Designing an antibody Fv against FliW

The target is flagellar assembly factor FliW from Carboxydothermus hydrogenoformans: MFILRLFSPAFGEIEADESQIFSFPEGLPGFSHLKKFLLIRHRDNSPFFFLIAIDEPEIYFILIEPSRLLADYHVELSCEQQGLLHLSEETPVLSLNIVRIPPEAKEMIINLKAPVVFNLQEKIARQIILDADYPVRYPIPLSKVKEKADAGTK

The starting Fv, with its heavy chain (HC) and light chain (LC) each numbered sequentially: VH: QVQLQQSGPGLVKPSQTLSLTCAISGDSVSSYSAAWNWIRQSPSRGLEWLGRTYYRSKWYNDYAESVKSRITINPDTSKNQFSLQLNSVTPEDTAVYYCARDIYESGDWYGAFDIWGQGTMVTVSS VL: DIQMTQSPSSLSASVGDRVTITCRTSQSISSYLNWYQQKPGKAPKLLIYDASSLQSGVPSRFSGSGSGTDFTLTISSLQPEDFATYYCQQSYTFGQGTKVEIK

Structure prediction before any mutation:
């Protein structure tokens, strides 16, 4: 088992194993030079994850698992997109959405148009633009996020 | 320094196609962190976003609902340009047309147009 | 989708005045509100993005604030070159504009 140790200004010292490291062949928009990220869950049963750049750990993204909040949200990948992610029918996949929480956070803003899709077997990931007509900026009150997250943990 | 230079005719007859081109210098039309937009301005409608094109492993387009059936925006990577075609124009399409760059950072589009072309006055008249 | 209303639609001011323009949105979605300046015959120029972030090259006398549905552009000391029309914008919707005129 490989254990990664890195320091992030936002998170302090972090220990993680190789199963949490993902290769981003094209990086993320605005950060195309960052090819490797650490994915960690905020805490047990939280819908939130952090995606931390290994080479520049001051750069990170907050991700949410939409399935616990948005019953009608469906990630459908084209054949081309499945090929870029090396997906087959039995490949385990995780789909997460980037969120922004404004400083006086009564709402969070989810990018539903462009999920980050993770191939859990080969440890590659990409941000994918969906063909479906989803908004890039979808607001959800934080009270509703806490309510749904708590219901999932009960 | 990024600059956008517009070109195209300023007079178009009703029922014909309006065609404009925006040339990009200092950036690439296929830049992973940018989207390329057309916006028009008229006294009756004010500033009105028409659509955009952008590259993310393939080309994508988003169009305003009001013009979706008549609009096409195409990139041209060999010339580092993008174009607007608006079919079946009427006098209500008379406006100043702008191309503009949209910023995409931190996994999100701000929807902020930081670089604009000089504008092209297009009159639709017989 | 989003309806945007600027107040006032026009104002008269003198050089050195503090000028405040407001923008109200029909929905509370985020602080992704942007402000533009436009002079006659010119394209709009981005001043403020994401409610309060000053665009590079824009003088520090311009500032933005607000959240939810209420946003404000402030010019702390109006200069001769600031007489223009100002627009707020959120998503792909623009406000109707506020014309700042010499008194």
């Amino acid at each position: 088992m490989f254990i990664l140790r890195l320091f992030s200004p936002a998170f302090g010292e972090i220990e993680a194993d190789e199963s949490q490291i993902f290769s981003f062949p094209e990086g993320l928009p605005g950060f195309s030079h960052l090819k490797k990220f650490l994915l960690i869950r905020h805490r047990d049963n939280s819908p939130f994850f952090f995606l931390i750049a290994i080479d520049e750990p001051e750069i990170y993204f907050i991700l949410i698992e939409p399935s616990r909040l948005l019953a009608d949200y469906h990630v459908e990948l084209s054949c081309e997109q499945q090929g870029l992610l090396h997906l087959s029918e039995e490949t385990p996949v995780l789909s997460l959405n980037i969120v922004r929480i404004p400083p006086e956070a009564k709402e969070m803003i989810i990018n539903l148009k462009a999920p980050v899709v993770f191939n859990l077997q080969e440890k590659i990931a990409r941000q994918i633009i969906l063909d479906a007509d989803y908004p890039v900026r979808y607001p959800i009150p934080l009270s509703k996020v806490k309510e749904k997250a708590d219901a999932g943990t009960k | 320094q990024v600059q956008l230079q517009q070109s195209g005719p300023g007079l178009v007859k009703p029922s014909q196609t309006l065609s404009l081109t925006c040339a990009i210098s200092g950036d690439s039309v296929s830049s992973y962190s940018a989207a390329w937009n057309w916006i028009r301005q008229s006294p009756s409608r004010g500033l009105e976003w028409l659509g955009r094109t952008y590259y993310r492993s393939k080309w994508y387009n988003d169009y305003a609902e009001s013009v979706k059936s008549r609009i096409t925006i195409n990139p041209d990577t060999s010339k580092n340009q993008f174009s607007l075609q608006l079919n079946s124009v009427t006098p209500e399409d008379t406006a100043v047309y702008y191309c503009a760059r949209d910023i995409y950072e931190s996994g999100d589009w701000y929807g902020a147009f930081d670089i604009w072309g000089q504008g092209t006055m297009v009159t639709v008249s017989s | 989708d989003i309806q945007m209303t600027q107040s006032p639609s026009s104002l008269s001011a003198s050089v050195g005045d503090r000028v405040t323009i407001t923008c109200r949105t029909s929905q509370s979605i985020s602080s992704y509100l942007n402000w533009y300046q436009q002079k006659p015959g010119k394209a709009p120029k981005l001043l403020i993005y994401d409610a309060s972030s000053l665009q590079s090259g824009v003088p520090s006398r311009f500032s933005g604030s607000g959240s939810g549905t209420d946003f404000t552009l402030t010019i702390s000391s109006l200069q001769p070159e600031d007489f223009a029309t100002y627009y707020c914008q959120q998503s792909y919707t623009f406000g109707q504009g506020t014309k700042v005129e010499i008194k």

All structures and binding outcomes here are computed, and none is measured.

What do HC Y60→W in CDR-H2 and HC G107→V in CDR-H3 do for a starting antibody with no reliable placement on FliW?

Prediction: Computed binding stays just as poor, and the starting design remains the reference. The placement is still too uncertain to assign contacts to either larger side chain.

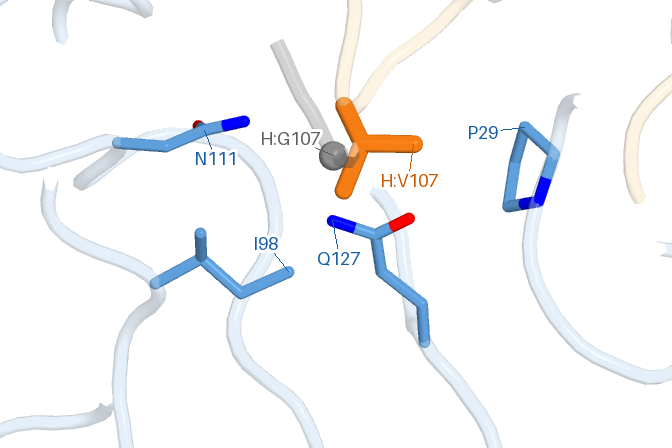
HC G107→V, with the old residue in gray, the new one in orange and target P29, I98, N111 and Q127 in blue. Each close-up shows one of several predicted models, with close polar atoms joined by dashes; the discussion ignores those that don't recur across predictions.

What happens with HC D108→F in CDR-H3 and LC D50→A in CDR-L2, replacing aspartates whose contacts are unknown?

Prediction: Computed binding goes up, and both edits enter the reference. The antibody still has no dependable pose, so contacts cannot explain the gain. Each edit removes a negative charge, and either could be responsible.

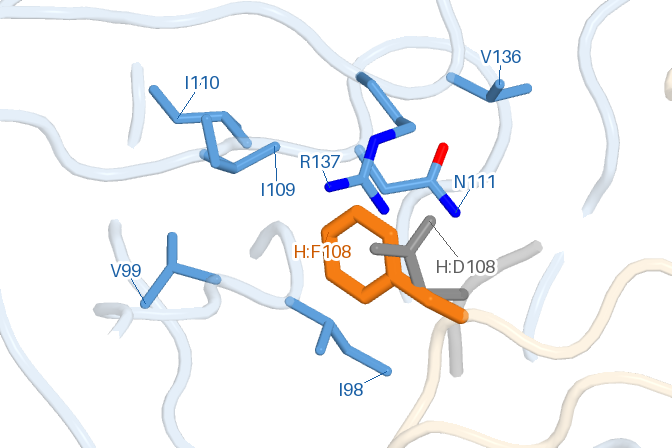
HC D108→F with target I98, V99, N111 and V136.

How does HC F108→N fare, exchanging that ring, with its unresolved contacts, for a small amide?

Prediction: Computed binding rises sharply, making this design the reference. HC N108 rests against target N111 and hydrogen-bonds to it. The site probably prefers a compact polar group, since phenylalanine is bulky and cannot supply that bond.

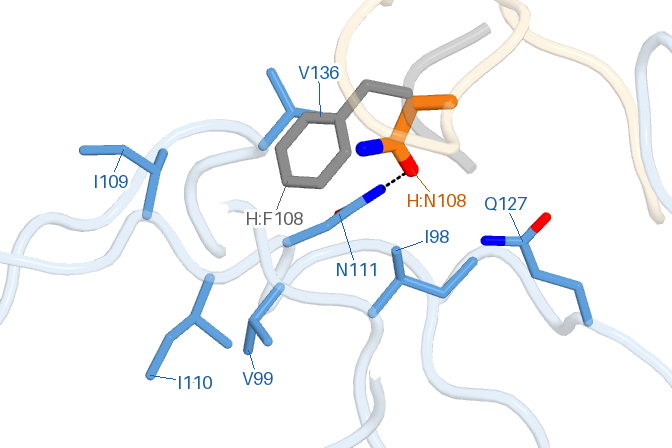
HC F108→N with target I98, N111, Q127 and V136.

In CDR-H3, HC S106 grazes target I98, V99 and R100, while HC G107 brushes target F61 and I98. What follows from HC S106→A with HC G107→E?

Prediction: There is a slight fall in computed binding, so the reference stands. HC A106 meets target N111, and HC E107 lies against target I98, V99 and R100. Placing a carboxylate beside hydrophobic residues without gaining a salt bridge may be costly, though the loss of the serine hydroxyl could also matter.

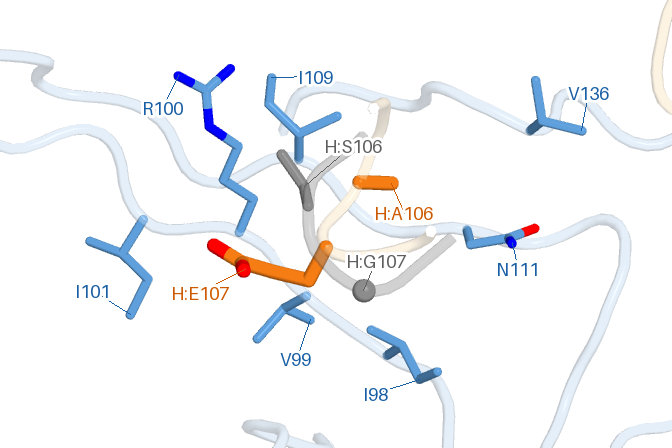
HC S106→A and HC G107→E with target I98, V99, R100 and N111.

HC E105 in CDR-H3 forms a salt bridge with target R137. What if HC E105→D shortens it while HC G107→L enlarges the glycine near target F61 and I98?

Prediction: Computed binding holds about level, and neither edit is kept. In a shifted pose, HC D105 retains the bridge and hydrogen-bonds to target R100 through backbone. HC L107 lies across target I98 to R100 and I109 to N111, and the LC gains hydrogen bonds. The cost of rearranging may offset these added contacts.

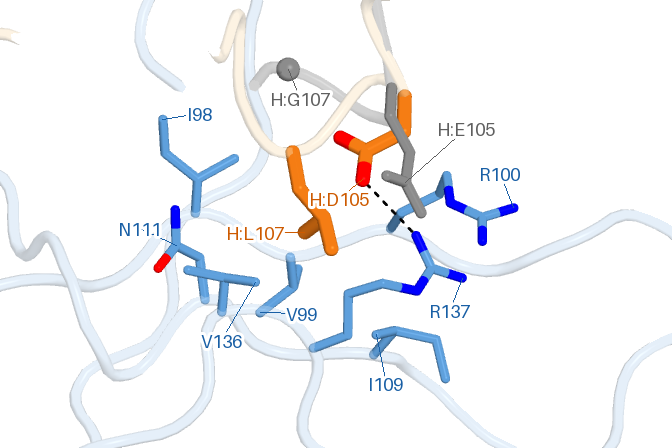
HC G107→L and HC E105→D with target I98, R100, N111 and R137.

What comes of HC S106→L, at the serine skimming target I98, V99 and R100, together with LC S28→R, at a CDR-L1 position lacking a steady partner?

Prediction: Little changes in computed binding, and the reference stays. HC L106 leans on target R100. LC R28 reaches target E80 and Q81 and forms salt bridges with target E80 and D131, while HC K58 gains one with target E56. Such pairs may yield little because their charges must give up contact with water.

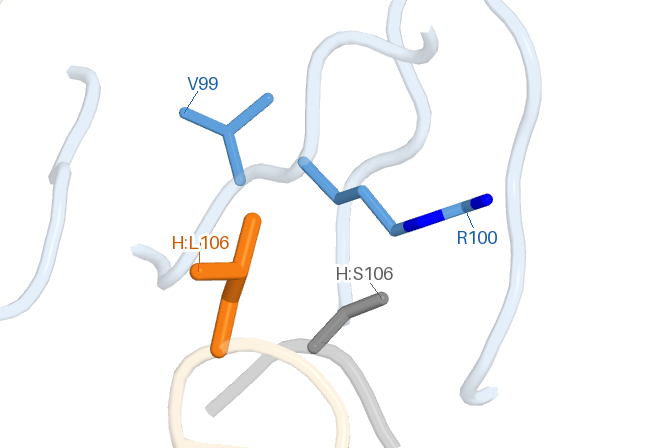
HC S106→L with target V99 and R100.

HC N108 hydrogen-bonds to target N111, and LC S30 in CDR-L1 lightly contacts target E26, P29, Q127 and I129. What do HC N108→D and LC S30→Y bring?

Prediction: The design roughly matches the reference in computed binding and is set aside. The pose moves, with HC D108 keeping the bond to target N111, touching target I98 and forming a salt bridge with target R100. LC Y30 sits against target E26. Aspartate seems able to fill asparagine's role, although the two edits could mask each other.

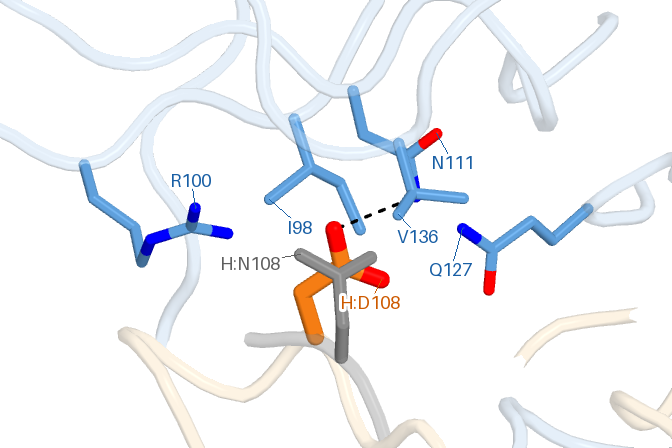
HC N108→D with target I98, R100, N111 and Q127.

Suppose HC N108→D, again replacing the amide bonded to target N111, comes with HC S33→D, at a CDR-H1 serine with no lasting contact?

Prediction: Computed binding edges up, and both edits join the reference. HC D33 forms a salt bridge with target R100. HC D108 touches target I98 and hydrogen-bonds to target N111 and Q127, and LC S30 bonds to the backbone of target Q127. Better charge and hydrogen-bond matching is a plausible cause, but neither edit can take sole credit.

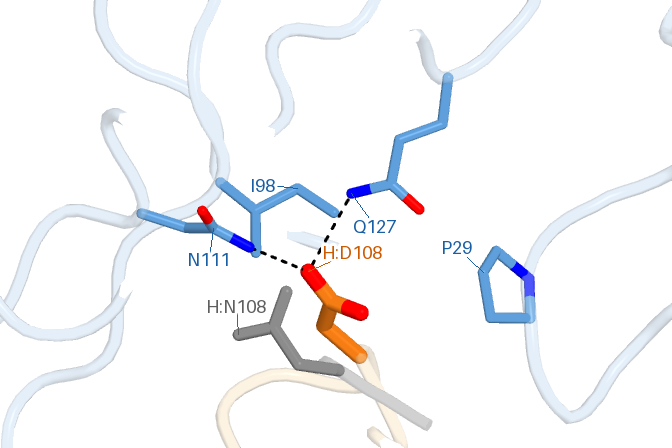
HC N108→D with target P29, I98, N111 and Q127.

HC S106 now rests against target R100. What does HC S106→L do by itself?

Prediction: Computed binding goes down, so the serine stays. Leucine contacts target I98, V99, R100, I109, N111 and R137, but the pose shifts. The bridge from HC D33 to target R100 disappears, as do the HC R52 bond to the target G30 backbone and the HC Y54 contact with target F31. Other HC residues take up those last two partners, yet making room for leucine appears to cost more than it returns.

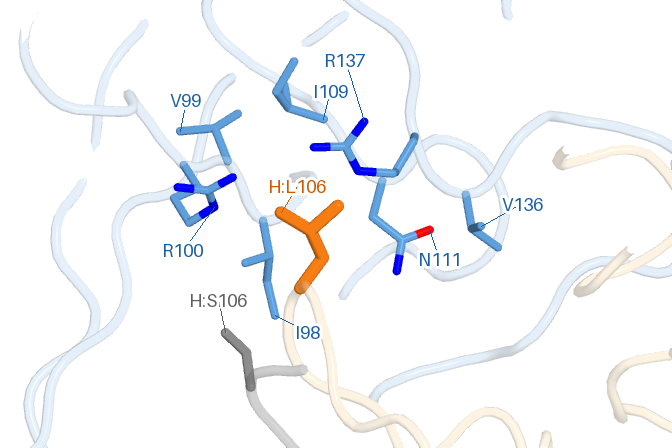
HC S106→L, with the old binder laid onto the new pose, beside target I98, R100, N111 and R137.

HC D33 pairs with target R100, and HC I103 in CDR-H3 just reaches target R137. How do HC D33→S and HC I103→Y compare?

Prediction: This pair lowers computed binding and is not carried forward. Neither new side chain holds a target contact. Elsewhere, contacts are reshuffled, and LC A50 parts from target V136. Losing the acid near target R100 may explain the drop, but the bulky tyrosine could contribute.

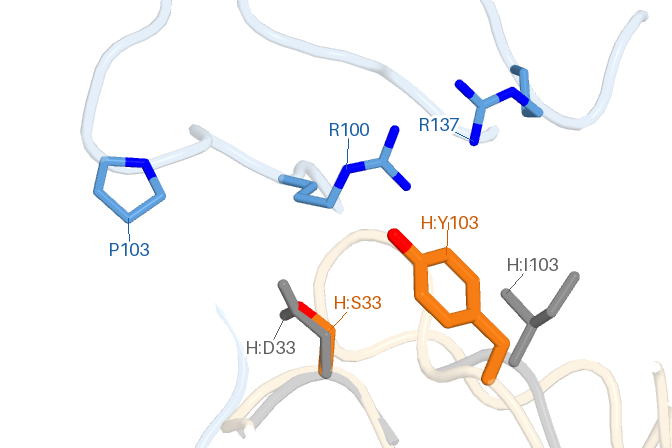
HC D33→S and HC I103→Y with target R100, P103 and R137.

And HC D33→S with HC I103→T, replacing the same partners of target R100 and R137?

Prediction: Computed binding probably goes down, and the reference is retained. Again neither new residue engages FliW steadily, and HC K58 loses its salt bridge to target E58 amid other rearrangements. With both a large and a small replacement at HC 103, suspicion falls on the shared loss of aspartate, although both designs also lose the isoleucine.

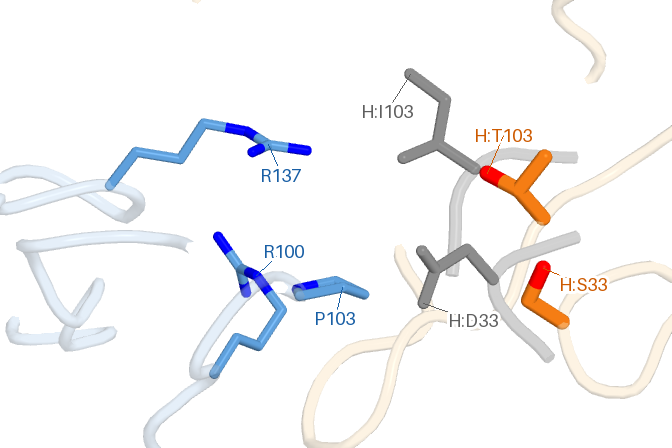
HC D33→S and HC I103→T with target R100, P103 and R137.

HC Y104 in CDR-H3 lies against target F31. What is the effect of HC Y104→L?

Prediction: Computed binding goes up, and the leucine becomes part of the reference. It still contacts target F31, while HC R56 settles against target I59 and HC Y60 against target E58. LC S30 loses its bond to target Q127. A smaller, nonpolar side chain may fit the phenyl ring better and let CDR-H2 sit closer.

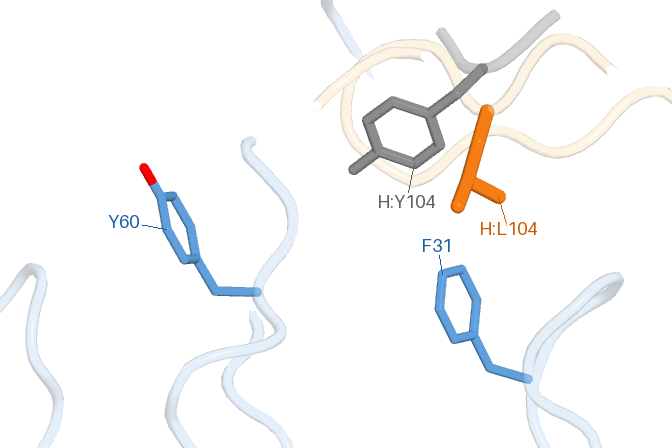
HC Y104→L with target F31 and Y60.

HC D33 now lacks a steady partner, HC L104 touches target F31, and LC S30 grazes target P29 and I129. What results from HC D33→S, HC L104→Y and LC S30→R?

Prediction: Together they bring computed binding down, and none is kept. HC S33 stays unengaged, and HC Y104 still meets target F31. LC R30 forms a salt bridge with target E26 but also approaches the positive target R126. Giving up leucine likely hurts, and repulsion may cancel the new bridge.

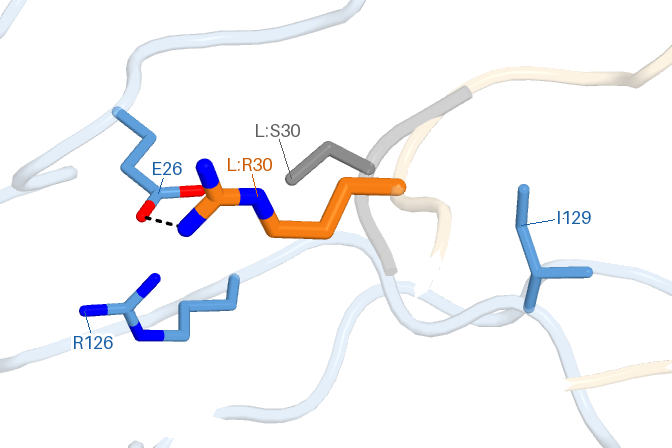
LC S30→R with target E26, R126 and I129.

What if HC D33→S and HC L104→Y come instead with HC D108→S, at the aspartate that touches target I98 and bonds to target N111 and Q127?

Prediction: Computed binding falls steeply, leaving the reference in place. HC S108 only brushes the aspartate's partners, and HC Y104 leaves target F31 and, like HC S33, merely skims target R100. Serine is probably too short to maintain the hydrogen bonds at HC 108, though its effect is not isolated here.

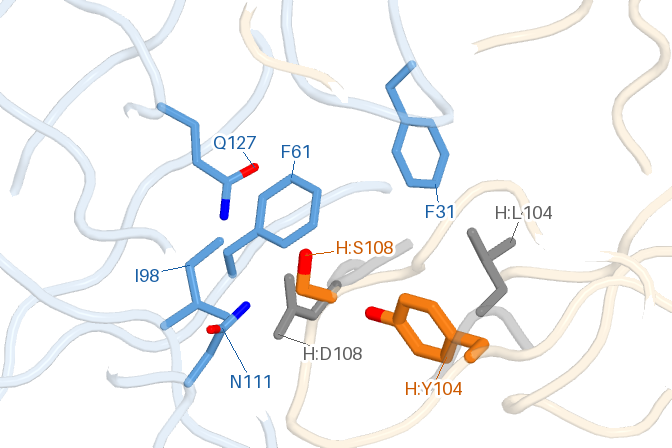
HC D108→S and HC L104→Y with target F31, I98, N111 and Q127.

The best design overall carries HC S33→D, HC Y104→L and LC D50→A, with HC 108 back at its original aspartate. Its computed binding is far above that of the start, and its interface is modelled with moderate confidence.

Its sequence: VH: QVQLQQSGPGLVKPSQTLSLTCAISGDSVSSYDAAWNWIRQSPSRGLEWLGRTYYRSKWYNDYAESVKSRITINPDTSKNQFSLQLNSVTPEDTAVYYCARDILESGDWYGAFDIWGQGTMVTVSS VL: DIQMTQSPSSLSASVGDRVTITCRTSQSISSYLNWYQQKPGKAPKLLIYAASSLQSGVPSRFSGSGSGTDFTLTISSLQPEDFATYYCQQSYTFGQGTKVEIK

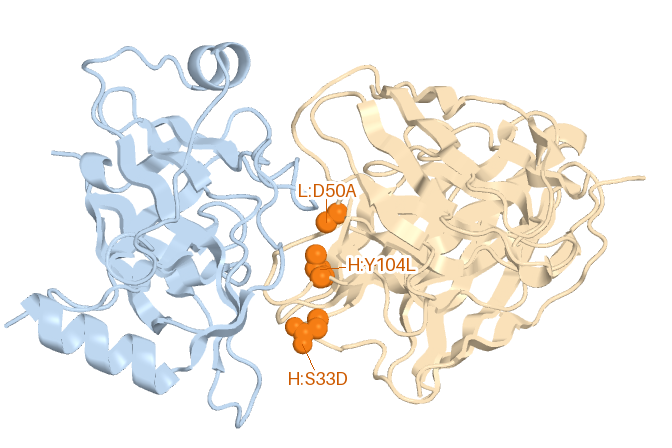
The final complex, with FliW in pale blue, the antibody in pale orange and the side chains that differ from the start as orange spheres.

The predictions favor a binder whose CDR-H3 combines polar and hydrophobic contacts. HC 108 suits aspartate or asparagine, hydrogen-bonded to target N111. HC 105 supplies an acid for target R100 and R137, and HC 104 does better with leucine than tyrosine against target F31. Aspartate at HC 33 and alanine at LC 50 accompany gains, but neither is tested alone, and the HC D33 salt bridge does not persist in the best design.

Around this core, the modelled interface uses HC R52, Y54 and W109 on the target loop from P29 to F31, and HC K58 and Y60 at target E58. The tyrosines HC Y110, LC Y32 and LC Y49 gather with LC A50 around target V136. The predictions argue against phenylalanine and probably serine at HC 108, and show no reward for added bulk at HC 106 or 107 or for arginines in CDR-L1, even where these make new contacts.